Interviewer: The target is a retrotransposon Copia-like N-terminal domain-containing protein from Marchantia polymorpha: MGLAKMEIERFNGKGDFALWRQRMKAILVQMKISKTIDPEAKHAESITAEDKAEMNELAYSTIGLYLGDKVLREVANEKTAIGVWAKL

The starting binder is an antibody Fv: VH: QVQLVQSGAEVKKPGASVKVSCKASGYTSIVDQVSWVRQAPGQGIEWMGWIFLSPSITNYAQKVQGRVTMTTDRSTSTAYMDLRSLRSDDTAVYYCARMGVYEDGDIITLFDIDVWGQGTTVTVSS VL: DVVMTQSPLSLPVTLGQPASISCRSSQSLLNINGVNYLNWFQQRPGQSPRRLIYKATKLDSGVPDRFSGSGSGTDFTLKISRVEAEDVGFYYCMQDLYLTDTFGGGTKVEIK

The two are predicted to dock like this:
Amino acid sequence: MGLAKMEIERFNGKGDFALWRQRMKAILVQMKISKTIDPEAKHAESITAEDKAEMNELAYSTIGLYLGDKVLREVANEKTAIGVWAKL
Amino acid sequence: QVQLVQSGAEVKKPGASVKVSCKASGYTSIVDQVSWVRQAPGQGIEWMGWIFLSPSITNYAQKVQGRVTMTTDRSTSTAYMDLRSLRSDDTAVYYCARMGVYEDGDIITLFDIDVWGQGTTVTVSS
Amino acid sequence: DVVMTQSPLSLPVTLGQPASISCRSSQSLLNINGVNYLNWFQQRPGQSPRRLIYKATKLDSGVPDRFSGSGSGTDFTLKISRVEAEDVGFYYCMQDLYLTDTFGGGTKVEIK
Repeated sequence: MGLAKMEIERFNGKGDFALWRQRMKAILVQMKISKTIDPEAKHAESITAEDKAEMNELAYSTIGLYLGDKVLREVANEKTAIGVWAKL
Repeated sequence: QVQLVQSGAEVKKPGASVKVSCKASGYTSIVDQVSWVRQAPGQGIEWMGWIFLSPSITNYAQKVQGRVTMTTDRSTSTAYMDLRSLRSDDTAVYYCARMGVYEDGDIITLFDIDVWGQGTTVTVSS
Repeated sequence: DVVMTQSPLSLPVTLGQPASISCRSSQSLLNINGVNYLNWFQQRPGQSPRRLIYKATKLDSGVPDRFSGSGSGTDFTLKISRVEAEDVGFYYCMQDLYLTDTFGGGTKVEIK
């Protein structure tokens, strides 16, 4: 059995954050970009700086889709996926 | 509305390569994927793989792994599928399809296939 | 890999009569939220596929309500309550729960 698609409700600052975070990470794994939120991650040597920047942009945009407006405003100054992830 | 426009028909000999393009017009999102499928004459639909528009992260079907390369050009919103070492059984209509975001209130689902290109006929014959 | 099996492979129908197409999956398509990730596509002759049904039972935008989907887990059905001439073509089920999208072999609907 492979990874299963799942639906996630936007996080608005209420409810089960731990479950939302777990499911959000699962989505990033499915997209093959979970390293963007891991400060200890090491990328393959063939991955360019441009590729890493594009992966970060994808992760940043994806996490933002799953945040409600109030939470988005709270992380508005974060410019990276890992920054948003940490501040949450 | 998003439309996907594919490159024109190709006639190739065994052993050659073909590169099919798929240009998105209209609004697209960085989280969208392009899926590639093919349909041999009189046959069903076979999935070949998907790619993000940016970055070029891919997932290929095992049957074509090693012979296919999918790429994108974000500046032109164009996806490409390059199939090498062509055989006669690669003769098919090749389709691209967008896998986008589906929203139902606050419920978000990624990778919802919703828009298809018009198809590109690739004929491989001696 | 997930195997999708459709039956029948060919379905000759009479205009105005119902039609029913079956799809079976080798693995459950029901996710942890209770949602079945099973789609139905129609492909008219010479055209690209068009989605009719998503999440097993939900009618896509602009699709006539004579089409309906049912089933859960591994067994799914597409029904056309009253076949019209424009319904001629191929019908495919497709799973999109797992990482690789998988299509059934197709069912040809034709007027007898």

Where do they meet?

Designer: The heavy chain covers the target's helices around M31, L58 and Y66, and its CDR-H3 runs alongside the target's N-terminal loop at I8 and R10. The light chain holds target K5 and E7. All structures and binding outcomes here are computed, with no measurements behind them. Numbering is sequential along each chain, and residues not marked heavy or light are the target's.

Interviewer: Heavy P55 in CDR-H2 rests on E54, M55 and L58, and heavy I107 in CDR-H3 on E7 and E9. Say we engineer heavy P55A/I107K. Gain, loss or no real change?

Designer: A predicted gain, making this the best design so far. The alanine only grazes E54 and L58, while the lysine lies against E7. Positive charge plausibly suits that acidic stretch, though either mutation could be responsible.

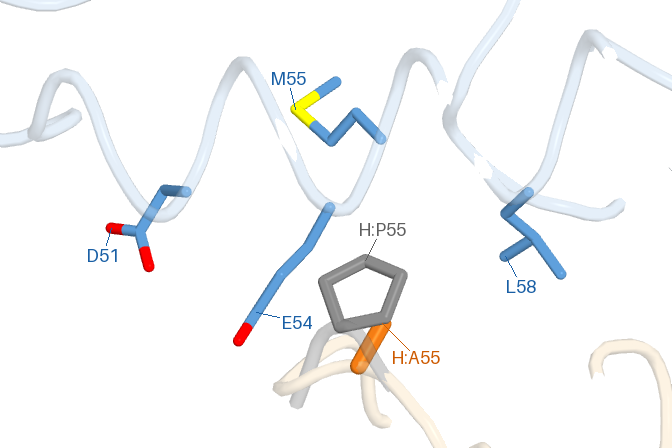
Heavy P55A beside target D51, E54, M55 and L58, with the old side chain gray, the new one orange and target residues blue. Here and below, any dashes link polar atoms that lie close in one sampled model; the text goes by what most predictions agree on, which may be fewer bonds.

Interviewer: Heavy W50 brushes Q30, heavy F52 and F111 contact M31, and heavy I108 lies against R10 and Y66. Does heavy W50P/F52V/I108T/F111L strengthen binding?

Designer: No, predicted binding is far weaker, with no reliable placement on the target. Losing three aromatics may hollow out the interface, and proline may distort a strand.

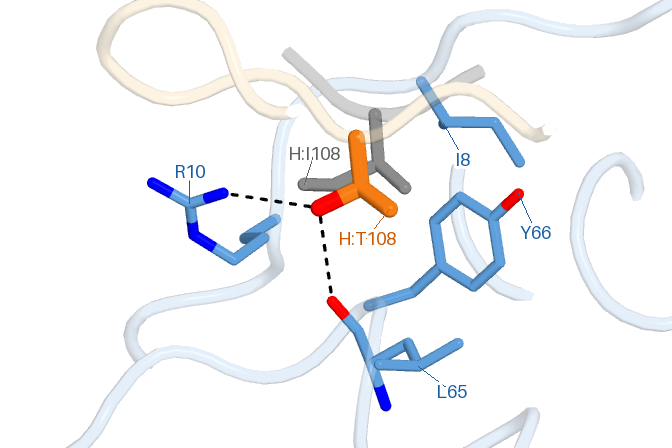
Heavy I108T with target I8, R10, L65 and Y66.

Interviewer: Heavy S54 and A55 skim E54 and L58, heavy D106 pairs with R10, and heavy L110 touches Y66. Which way does heavy S54V/A55D/D106E/L110F shift affinity?

Designer: Sharply downward in the prediction, and the pose is uncertain. Aspartate beside E54 could be repelled, or phenylalanine could crowd Y66.

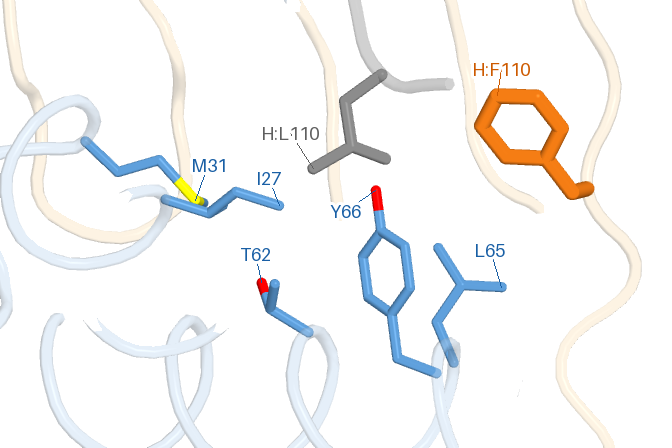
Heavy L110F, laid onto the earlier design's pose, near target I27, M31, T62, L65 and Y66.

Interviewer: Light Y37 in CDR-L1 leans on K5, and light Y98 in CDR-L3 on G2. Say we make light Y37F/Y98F. Gain, loss or neither?

Designer: A predicted gain, and both carry forward. Light F37 keeps K5, light F98 brushes L3, and light D96 regains a backbone hydrogen bond to K5 lost in the first step. The rings apparently serve here without their hydroxyls.

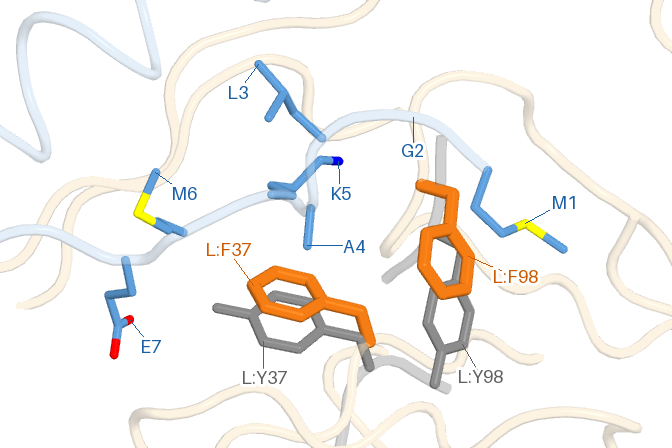
Light Y37F/Y98F along target M1 through E7.

Interviewer: Heavy V34 has no lasting target contact. Heavy I108 bonds through its backbone to I8 and Y66 and touches R10, L65 and Y66. Does heavy V34I/I108V strengthen binding?

Designer: No, predicted binding stays about the same, so neither is kept. Heavy I34 stays clear of the target. The valine loses L65 but retains the backbone bonds, which may matter more.

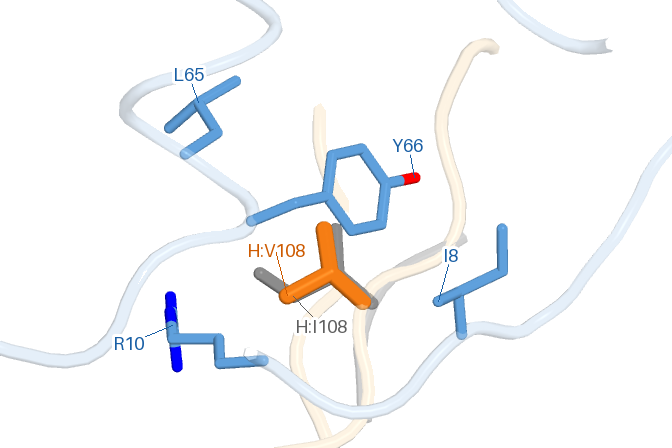
Heavy I108V beside target I8, R10, L65 and Y66.

Interviewer: Heavy I57 touches K32, heavy E103 and D106 form salt bridges with R10, and light N31 skims K5 through E7. Predict the direction for heavy I57F/E103D/D106R with light N31Y.

Designer: Predicted affinity drops steeply, and no dependable pose emerges. Shortening one partner of R10 and reversing the other's charge is a likely cause, though the new rings may also crowd.

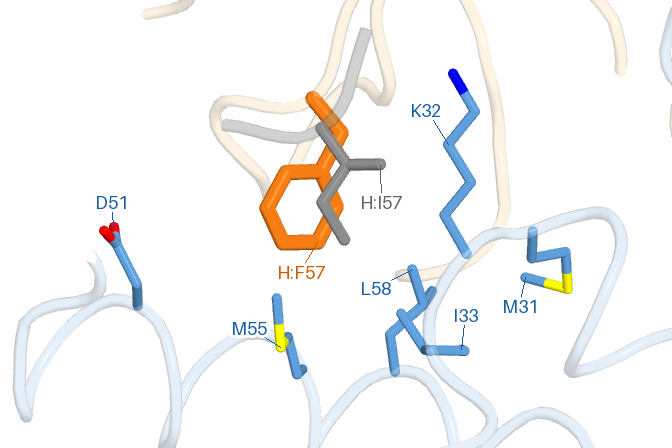
Heavy I57F near target M31, K32, I33, D51, M55 and L58.

Interviewer: Heavy I108 still touches R10, L65 and Y66. Light N33 grazes E7 and R23, light L99 contacts Q30, and light D101 has no stable contact. Gain, loss or neither for heavy I108V with light N33E/L99E/D101Y?

Designer: A predicted gain, giving a new best design so far. Light E33 touches M6 and forms a salt bridge with R23, light E99 leaves Q30, and light Y101 brushes K5. The valine again loses L65 and looked neutral earlier, so the light mutations probably account for the gain, perhaps through that charge pair.

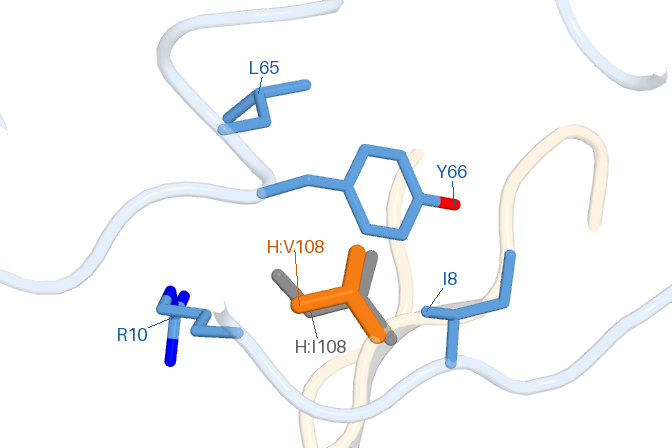
Heavy I108V among target I8, R10, L65 and Y66.

Interviewer: Heavy V31 sits against S61, T62 and L65, heavy F52 against M31 and L58, and heavy T109 against K5. Light I32 grazes R23. Does heavy V31Y/F52Y/T109Y with light I32L strengthen binding?

Designer: No, it is predicted to be much weaker. Heavy Y31 and Y109 add hydrogen bonds to S61 and E7, and heavy Y52 keeps its contacts, but light L32 loses R23 and heavy D106 loses its salt bridge to R10. The extra bulk may displace CDR-H3.

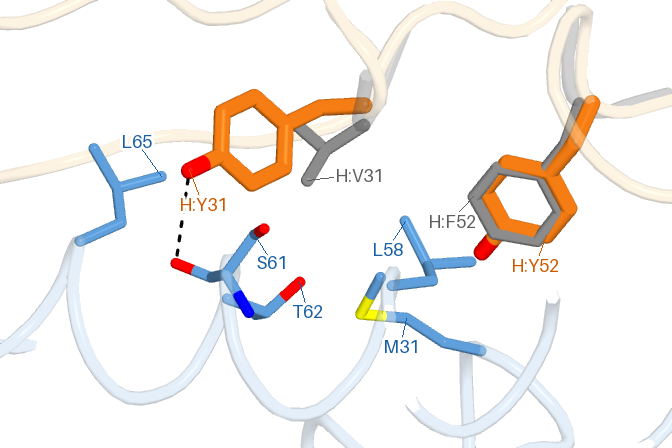
Heavy V31Y/F52Y against target M31, L58, S61, T62 and L65.

Interviewer: Heavy I57 touches K32, while heavy G100 makes no regular contact. Which way does heavy I57V/G100A move affinity?

Designer: Neither way in the prediction, so we keep neither. The valine reaches M55 as well as K32, apparently to little effect, and the alanine stays off the target.

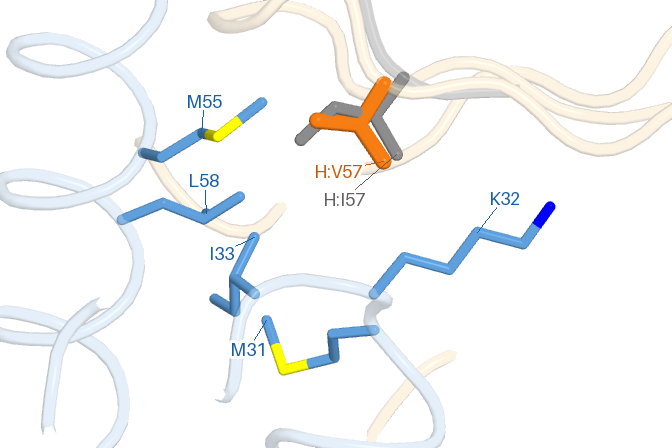
Heavy I57V with target M31, K32, I33, M55 and L58.

Interviewer: Say we pair heavy I57V, at that K32 contact, with light L59R, at a CDR-L2 position off the interface. Gain, loss or neither?

Designer: No real predicted change, and the pair is left behind. The valine again adds M55, and the arginine finds no target partner.

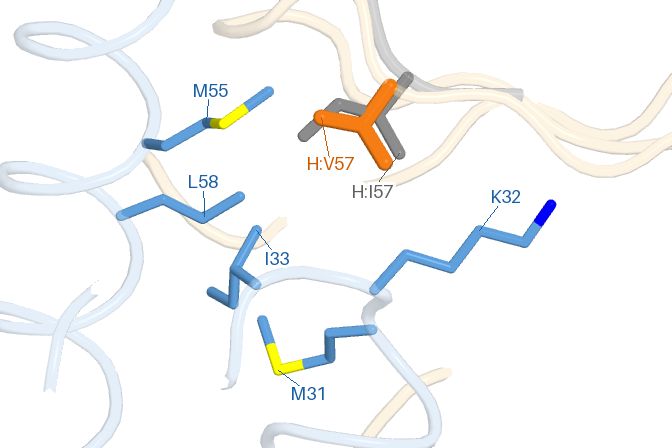
Heavy I57V beside target M31, K32, I33, M55 and L58.

Interviewer: Heavy L110 contacts Y66 and light I32 grazes R23. Light N31 and L97 bond to K5's backbone, with light L97 also touching A4. Does heavy L110V with light N31H/I32L/L97M strengthen binding?

Designer: No, predicted binding falls a long way. The valine retains Y66, but light H31 trades its bond for contacts with L3 and M6, light L32 loses R23, and light M97 bonds to A4 instead. The target's loop may be slipping out of register.

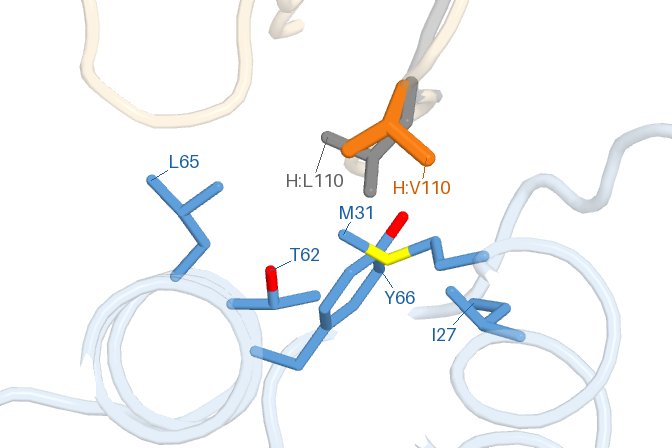
Heavy L110V near target I27, M31, T62, L65 and Y66.

Interviewer: Heavy S54 skims E54 and L58, heavy G105 bonds to R10, light L97 holds A4 and K5, and light Y101 brushes K5. Predict the direction for heavy S54D/G105L with light L97F/Y101R.

Designer: Downward; predicted affinity drops. Heavy L105 and light F97 keep their backbone bonds, but light R101 sits close to K5 and heavy D54 grazes E54. Like charges may be the cost.

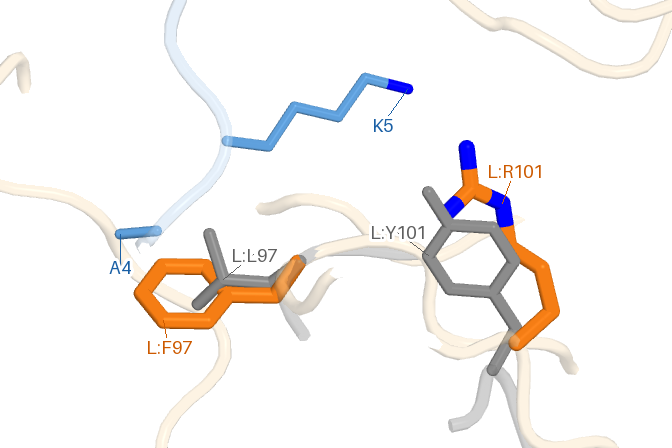
Light L97F/Y101R beside target A4 and K5.

Interviewer: Heavy I57 still touches K32, while heavy Q33, M99 and D112 lack lasting contacts. Say we engineer heavy Q33R/I57V/M99E/D112L. Gain, loss or neither?

Designer: A predicted gain, and all four join the best design so far. The valine adds M55, heavy L112 brushes K5, and light Y101 now hydrogen-bonds to K5. Heavy R33 and E99 stay off the target. Since the valine looked neutral twice, the others may help by shaping the loops, but the contacts don't settle it.

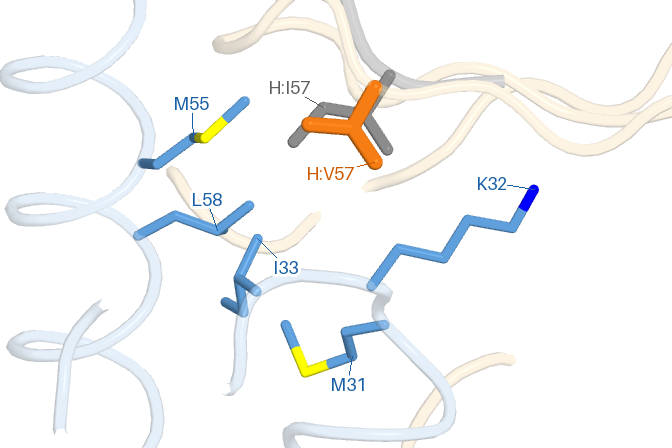
Heavy I57V among target M31, K32, I33, M55 and L58.

Interviewer: Neither heavy V34 nor light T100 steadily touches the target. Does heavy V34I with light T100P strengthen binding?

Designer: No, predicted binding is about level, and neither is adopted. Both remain outside the interface.

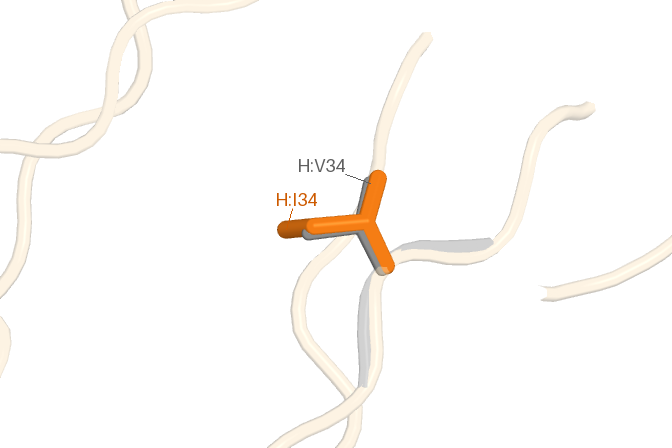
Heavy V34I, with no target residue close enough to draw.

Interviewer: Heavy L112 grazes K5. Light V35 touches E7, light F37 touches K5, and light F98 covers L3 and A4. Which way does heavy L112I with light V35I/F37L/F98L shift affinity?

Designer: Downward, by prediction. Both isoleucines lose contact, light L37 keeps K5, and light L98 only skims A4. Heavy T109 and F111 also lose hydrogen bonds to E7 and K5, suggesting a looser grip on the loop without the rings.

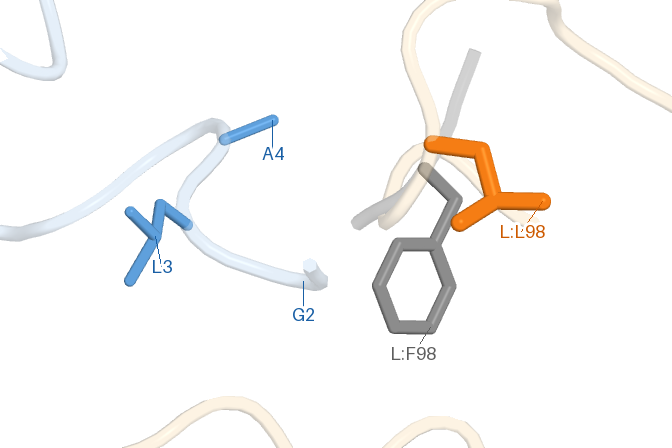
Light F98L beside target G2, L3 and A4.

Interviewer: Light T57 and L59 in CDR-L2 have no regular target contact. Gain, loss or neither for light T57S/L59R?

Designer: No real predicted change, so the best design so far stands. Neither replacement engages the target.

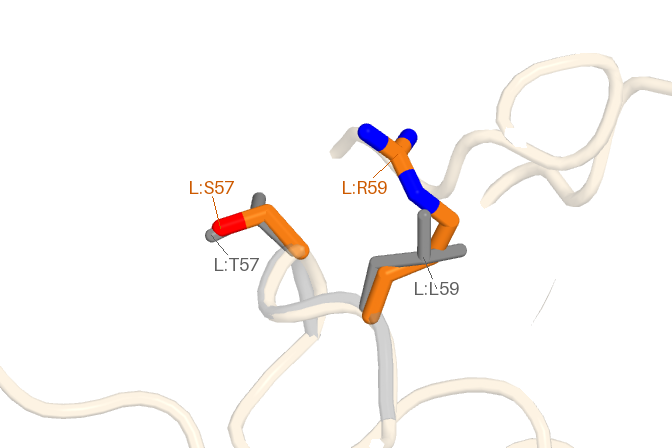
Light T57S/L59R, with no target residue close enough to draw.

Interviewer: Heavy I30 lies on E57, L58 and S61. Heavy W50 and F52 cover M31, the latter also L58, and heavy T58 bonds to K32. Does heavy I30Y/W50L/F52R/T58Y strengthen binding?

Designer: No, modelled binding is far weaker. Heavy Y30 loses S61, and heavy L50 and Y58 lose contact altogether. Heavy R52 keeps L58 and bonds to M31's backbone, probably a poor substitute for aromatic cover. Heavy V57 and N59 also release K32.

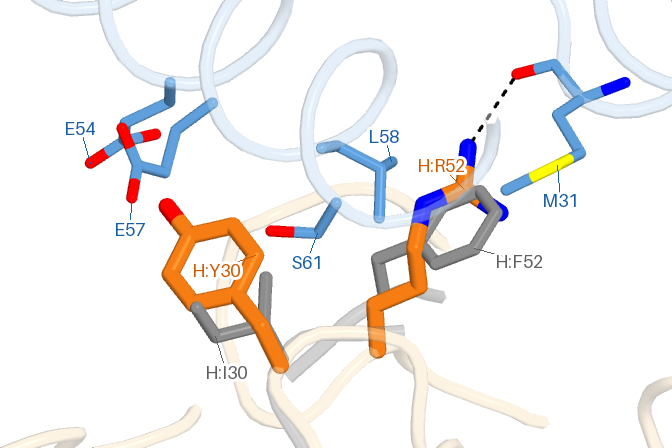
Heavy I30Y/F52R near target M31, E54, E57, L58 and S61.

Interviewer: Which design comes out best overall?

Designer: The one with heavy Q33R/P55A/I57V/M99E/I107K/I108V/D112L and light N33E/Y37F/Y98F/L99E/D101Y. Its modelled interface is confident, and it is predicted to bind far better than the start: VH: QVQLVQSGAEVKKPGASVKVSCKASGYTSIVDRVSWVRQAPGQGIEWMGWIFLSASVTNYAQKVQGRVTMTTDRSTSTAYMDLRSLRSDDTAVYYCAREGVYEDGDKVTLFLIDVWGQGTTVTVSS VL: DVVMTQSPLSLPVTLGQPASISCRSSQSLLNIEGVNFLNWFQQRPGQSPRRLIYKATKLDSGVPDRFSGSGSGTDFTLKISRVEAEDVGFYYCMQDLFETYTFGGGTKVEIK

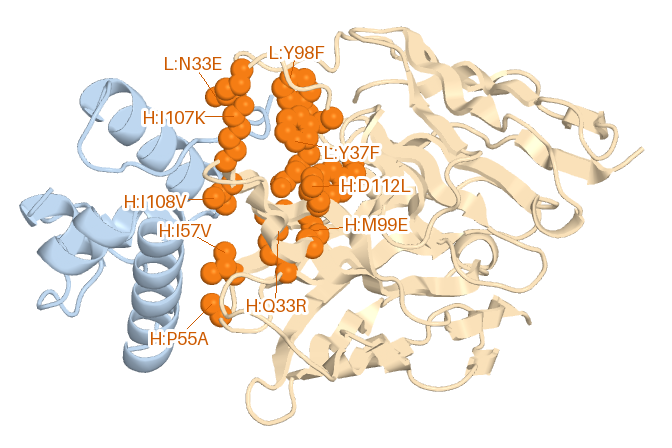
The final complex, with the target pale blue, the binder pale orange and side chains that differ from the start as orange spheres.

Interviewer: What does this target want from a binder?

Designer: The predictions favor aromatics at heavy 50, 52 and 111 over M31 and L58, with compact nonpolar side chains at heavy 30, 31, 57, 108 and 110. They favor acids at heavy 103 and 106 for R10, light 96 for K5 and light 33 for R23, and lysines at heavy 107 and light 55 near E7. Phenylalanines at light 37 and 98 suit the N-terminal loop, as do backbone bonds from heavy 108 and light 97.

They disfavor stripping those rings, crowding the compact positions, disturbing the loop's hydrogen bonds, and placing like charges beside K5, R10 or E54. These mutations all come in groups, so each single preference remains an inference.